The target is a bacterial protein containing a FeoA-like domain, from a family associated with ferrous iron transport.

Target sequence: MHRLTQARTNVNLIFVSLEGGRGAMHRLTDMGLIPGERLRVLHNSGYGPVTVLIKGAKVALGHGLAAKIIVKEE

The site spans strand residues I14, V16, S17, G36 to R38 and K72, loop residues M1, I34, P35 and E74, and a helical edge from R22 to T29. The binder is a nanobody, numbered sequentially along its chain.

Starting sequence: QVKLEESGGGSVQAGGSLRLSCAASGHISSDYVMGWFRQVPGKEREGVARILSEYSVTWYADSVRDRFTISQDNAKNTVYLQMNSLKLEDTAIYYCTLRQLGYSGGSPDADVWGQGTQVTVSS

A model of the two together, with the target as the first chain:
Amino acid sequence: MHRLTQARTNVNLIFVSLEGGRGAMHRLTDMGLIPGERLRVLHNSGYGPVTVLIKGAKVALGHGLAAKIIVKEE
Amino acid sequence: QVKLEESGGGSVQAGGSLRLSCAASGHISSDYVMGWFRQVPGKEREGVARILSEYSVTWYADSVRDRFTISQDNAKNTVYLQMNSLKLEDTAIYYCTLRQLGYSGGSPDADVWGQGTQVTVSS
């Protein structure tokens, strides 16, 4: 398992958990990202927003939020 | 060919409780995601609860948080959904789902869905 900011681009990832409060979890849930959901990193510069693909939609996640998202490669 | 067998659905008065079970059989890795979706006919399916087998990480929809509890018996590849304080809006067809994670000698890309079990809450 590793942080989304450390994930390689264009590999299938599984959302495992969020390090953070309920507000951040609500935001992820609104985007369709719940534990067990598949996602893929499309763009990550290492210091800016992380762009991901979730259920066919492109979503930009701020770096601070992305650093709290725990994933595993599928 | 993984199969899901759901049980425990039925009719109950508002404020009551039901317990759903979903047993998975077939070639199943030790690392999987199981959970429950529900669907009111004519509407999109919505997630209810999920559990990641290896990490015991759970998730609940806000509409059911504090009323529903998902649990697992890893030795039986079975998950349970304890549904308390049921409301009229909980009436739906409940589907068990399973997705195998990682690679374990096959291509576990597709989610497996149960046949669905009706839950009806009446006043």

Every structure and binding outcome here comes from computation, not experiment. Each mutant is built on and compared with the working design, the best so far.

We begin with D to I at position 31, in CDR1, where the aspartate forms a salt bridge with target K72. With this replacement, the binder is predicted to underperform the starting design. It has no reliable pose, so I can only suspect that isoleucine fails to make up for the lost charge pair.

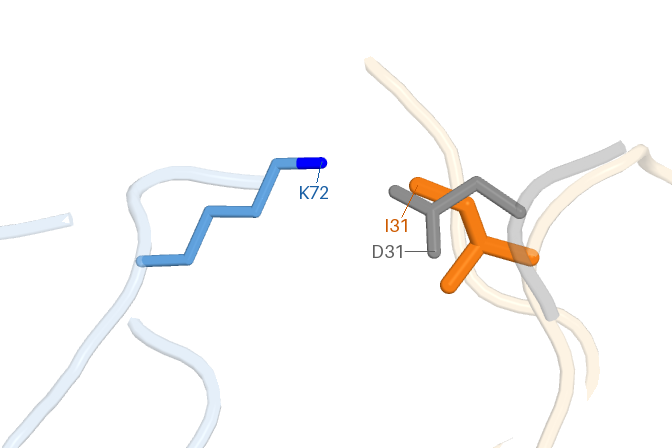
D to I at position 31 near target K72, with the old side chain gray, the new one orange and the target blue. These views use one predicted model apiece and draw its polar contacts as dashes; some don't hold up in repeat predictions, and the text doesn't count them.

Next is R to G at position 99, in CDR3. The arginine hydrogen-bonds to the target's G36 backbone but lies near the like-charged R38. The predicted hold is far firmer, and this becomes the working design. Glycine makes no lasting contact, but the binder shifts: its Y55 hydrogen-bonds to K72, V57 reaches S17 and W59 meets M25, while E54 loses its salt bridge with K72. Relief of repulsion or crowding may allow a better fit in this background.

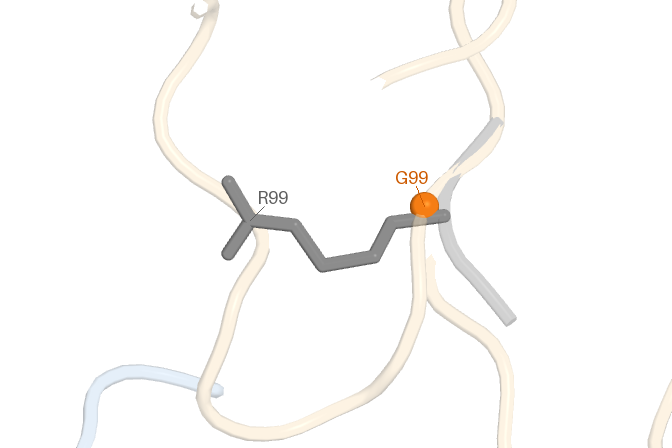
R to G at position 99, with the old binder overlaid on the new pose and no target residue close enough to draw.

D to G at position 109 changes a CDR3 residue with no persistent target contact. The prediction is essentially unchanged binding, so D109 stays. Glycine makes no contact either, and a hydrogen bond from binder Y103 to target E74 disappears at little apparent cost.

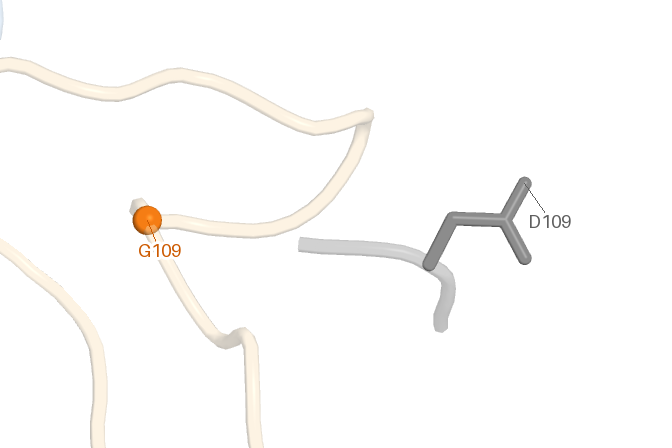
D to G at position 109, with the old binder overlaid on the new pose and no target residue close enough to draw.

V to A at position 33 trims a CDR1 residue that initially lay against target G36 but no longer touches it consistently. The replacement is predicted to stabilize binding and is carried forward. Alanine adds no contact and the Y103 bond to E74 is lost, so the contacts do not explain the gain.

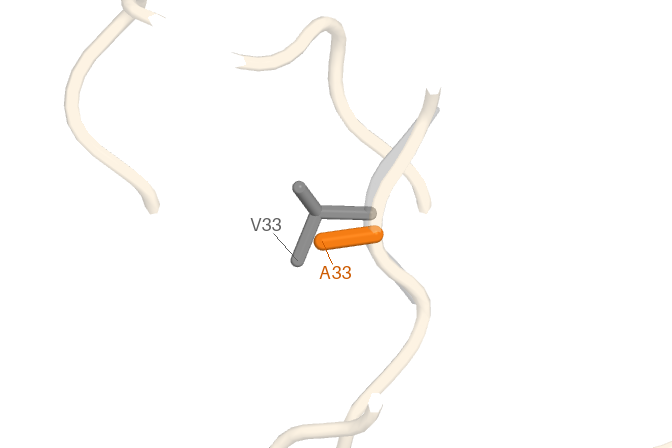
V to A at position 33, with no target residue close enough to draw.

Now D to G at position 109 is tried alongside A33, with the aspartate still clear of the target. Predicted engagement remains steady, and we keep D109. Neither residue makes a lasting contact, which probably explains the indifference.

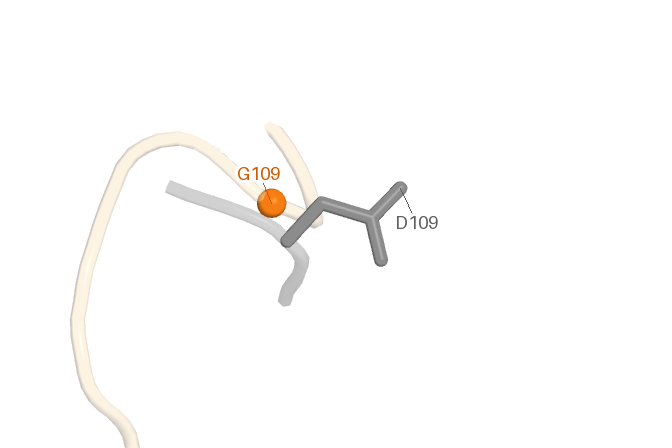
D to G at position 109, with no target residue near enough to show.

G to R at position 99 restores arginine where glycine has no stable contact. In the model, this mutant underperforms the working design and is dropped. R99 forms a salt bridge with target E37, still near R38, and binder Q100 bonds to R38 through its backbone. However, the binder loses V57's contact with S17, D66's salt bridge with R22 and G102's backbone bond with G36. The trade appears unfavorable here.

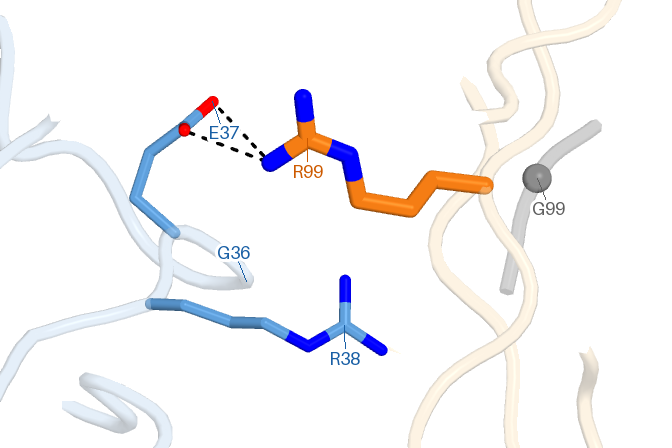
G to R at position 99, with target G36, E37 and R38.

G to R at position 102 alters the CDR3 glycine whose backbone hydrogen-bonds to that of target G36. The predicted hold is far looser than the working design's. No trustworthy pose emerges; a long cationic side chain probably fits poorly so close to the target's backbone and R38.

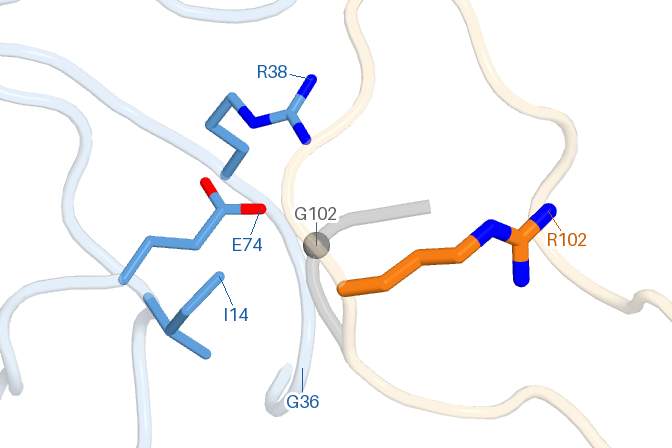
G to R at position 102, overlaid on the earlier pose, with target I14, G36, R38 and E74.

D to F at position 31 again removes the salt bridge with target K72. The prediction is reduced binding, and D31 remains. The ring lies against I14 and K72, while binder Q100 bonds to R38 and L101 meets G36. Meanwhile L52 leaves G36, V57 leaves S17 and D66 parts from R22. The new packing seems not to cover these losses in this setting.

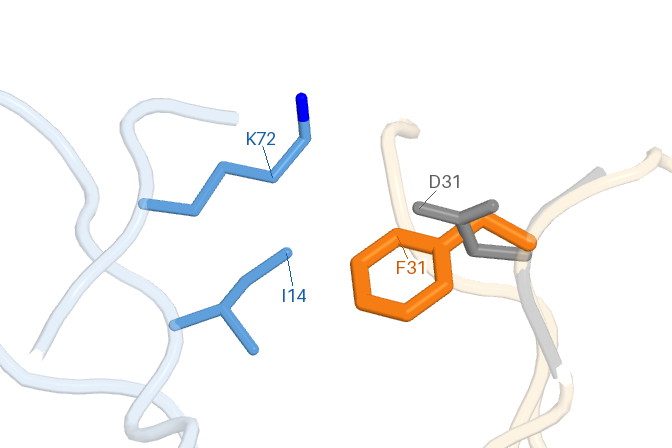
D to F at position 31, with target I14 and K72.

L to K at position 52 changes a CDR2 leucine nestled against target V16, P35 and G36. This is predicted to be strongly destabilizing, so leucine stays. The model finds no convincing placement, plausibly because a charge is costly to bury on this nonpolar patch.

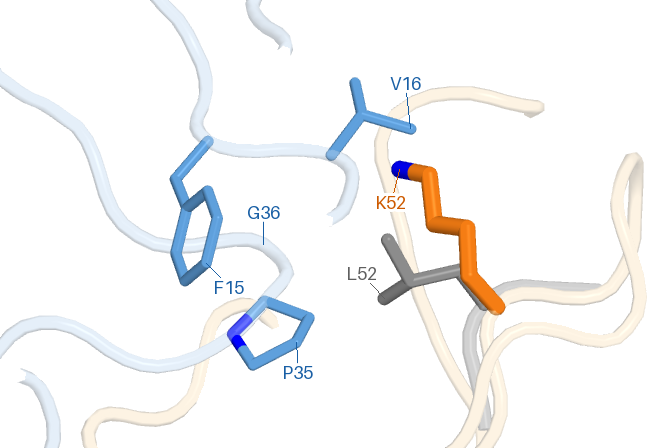
L to K at position 52, overlaid on the earlier pose, with target F15, V16, P35 and G36.

V to S at position 57 comes together with G to R at position 99. The CDR2 valine rests on target V16, S17 and P35, while the glycine has no regular partner. Predicted engagement fades, and neither replacement is kept. S57 trades that packing for a hydrogen bond to the V16 backbone. R99 bonds to G36 and E37, and binder D109 pairs with R38, but L52 and G102 lose their contacts with G36. Since R99 alone is already unfavorable, I cannot assign the loss to serine.

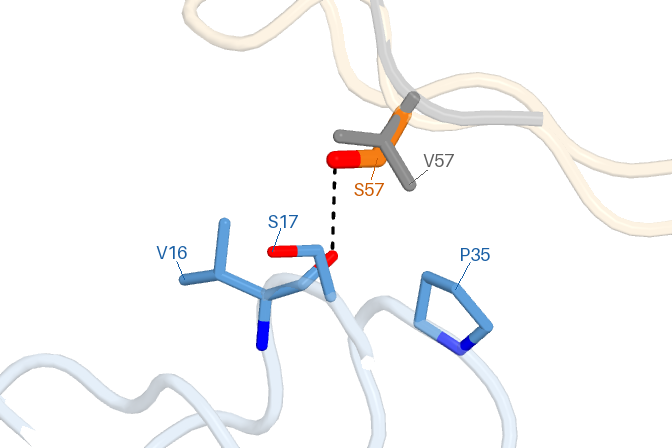
V to S at position 57, with target V16, S17 and P35.

L to D at position 52 puts an acid in place of the leucine covering target V16, P35 and G36. The mutant is predicted to fall far short of the working design. Again the pose is unresolved, and with both charges faring badly, the patch probably needs a hydrophobic partner.

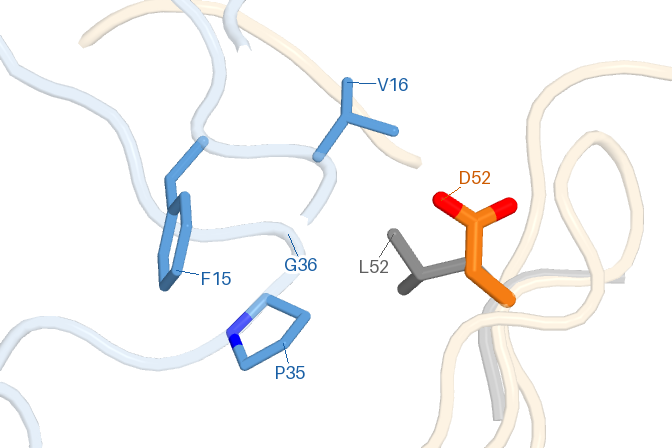
L to D at position 52, overlaid on the earlier pose, with target F15, V16, P35 and G36.

G to K at position 102 revisits the glycine bonded to target G36's backbone. The computed hold is much looser, so glycine stays. As with arginine, no dependable pose is found. Both replacements are long and positive, so bulk, charge or lost backbone freedom could be responsible.

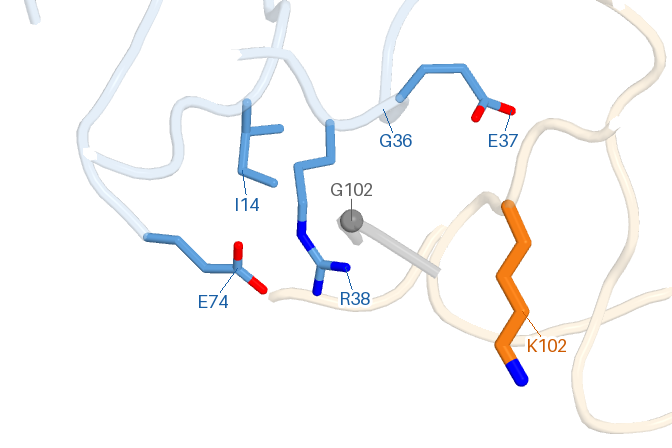
G to K at position 102, overlaid on the earlier pose, with target I14, G36, E37, R38 and E74.

G to R at position 99 is next paired with P to S at position 108; neither original CDR3 residue holds the target. The prediction is reduced binding, and the pair is set aside. R99 bridges to E37 and binder L101 meets G36, but the D66 link to R22 and the G102 link to G36 go. S108 makes no lasting contact, and the result resembles R99 alone.

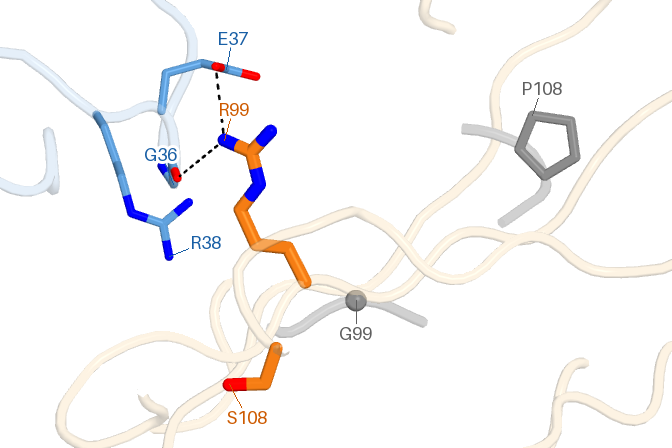
G to R at position 99 and P to S at position 108, with target G36, E37 and R38.

D to F at position 31 is now combined with G to R at position 99. The aspartate pairs with target K72, and the glycine has no consistent contact. The combination is predicted to stabilize binding and becomes the working design. F31 lies against I14 and K72, while R99 bonds to the G36 backbone and E37, though still near R38. The backbones of binder Q100 and G102 bond to R38 and E74 respectively. L52's contact with G36, V57's with S17 and D66's with R22 are lost. Each replacement is unfavorable alone, so I infer that they support a shared arrangement; both lose some of the same contacts, a price perhaps paid only once.

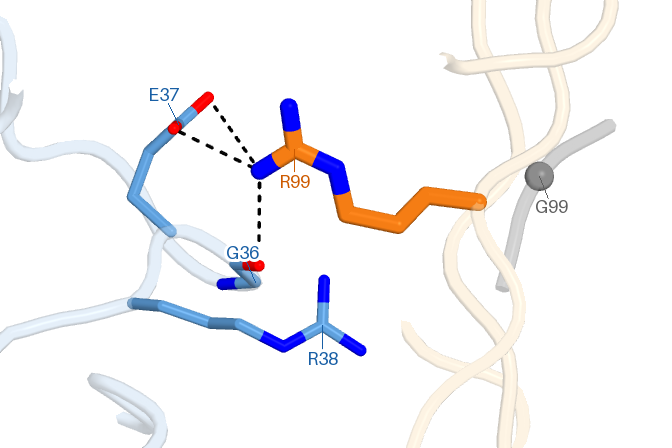
G to R at position 99, with target G36, E37 and R38.

Y to I at position 55 removes a CDR2 ring that touches target M1, V16 and K72 and hydrogen-bonds to K72. Predicted engagement fades, so tyrosine stays. Isoleucine reaches only V16, while binder L52 loses V16 and W59 loses T29. Tyrosine's reach and hydroxyl probably help seat the whole loop.

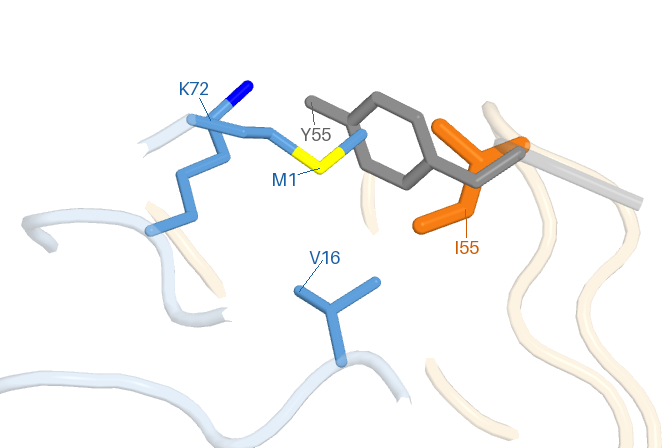
Y to I at position 55, with target M1, V16 and K72.

Y to R at position 103 changes a CDR3 residue that only grazes target E74. In the model, the mutant matches the working design, which we retain. Arginine also just brushes E74, suggesting that opposite charges gain little without a settled contact.

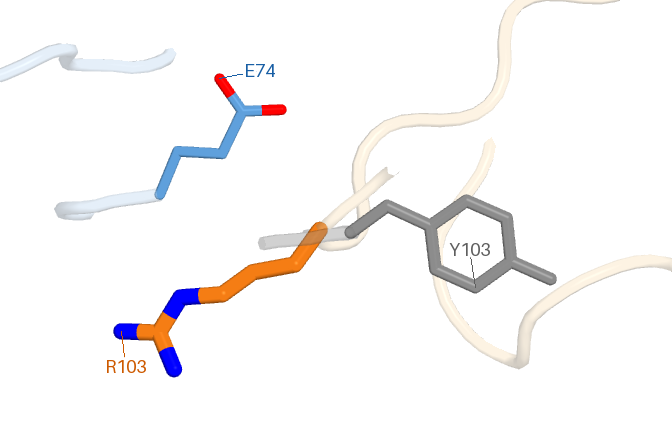
Y to R at position 103, with target E74.

R to Y at position 99 replaces the arginine that bonds to target G36 and E37 beside R38. The predicted hold is far looser, and arginine stays. Tyrosine lies against R38 and hydrogen-bonds to it, but both arginine bonds go, as does binder G102's bond to E74. Removing the like charge is evidently not enough; a bulky residue here probably has to engage G36 and E37.

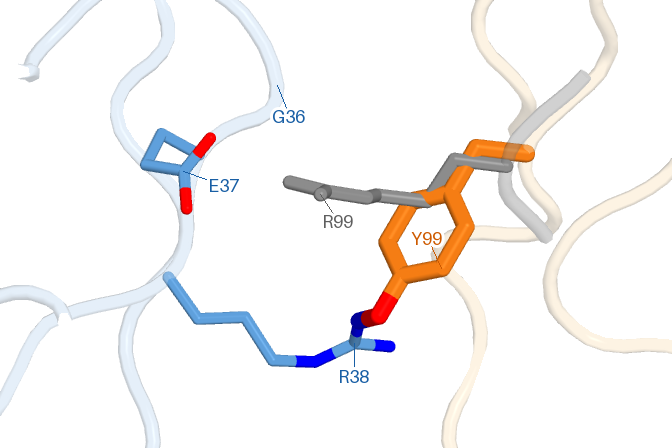
R to Y at position 99, with target G36, E37 and R38.

The best design overall carries D to F at position 31 and V to A at position 33, with position 99 back at its original arginine. It is predicted to bind far better than the start, with a confidently modelled interface.

Final sequence: QVKLEESGGGSVQAGGSLRLSCAASGHISSFYAMGWFRQVPGKEREGVARILSEYSVTWYADSVRDRFTISQDNAKNTVYLQMNSLKLEDTAIYYCTLRQLGYSGGSPDADVWGQGTQVTVSS

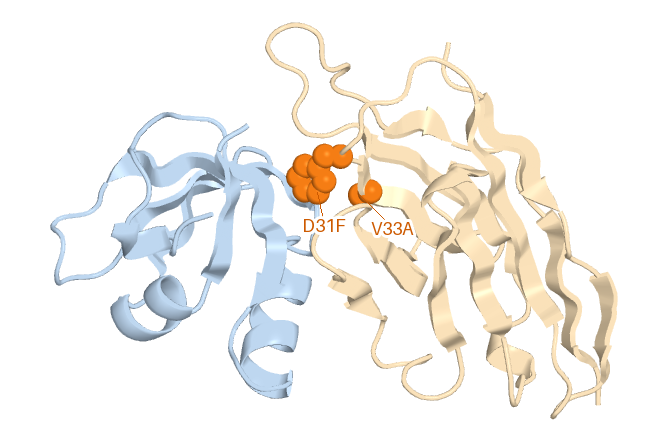
The final complex, with the target pale blue, the binder pale orange and side chains that differ from the start as orange spheres.

The predictions favor hydrophobic cover over target V16, I34 and P35, supplied by binder L52, V57 and W59, with Y55 extending to M1 and K72. Beside this patch, binder R50 and R99 pair with target E37 and bond to the backbone at P35 and G36. Binder F31 and L101 cover I14, while the Q100 and G102 backbones reach R38 and E74.

Phenylalanine at 31 and arginine at 99 are favored as a pair; with aspartate at 31, glycine does better at 99. Alanine is preferred to valine at 33, for reasons the contacts leave open, and positions 103 and 109 seem tolerant of the replacements tried. The models argue against either charge at 52, long cationic side chains in place of G102, isoleucine at 31 or 55, and tyrosine at 99.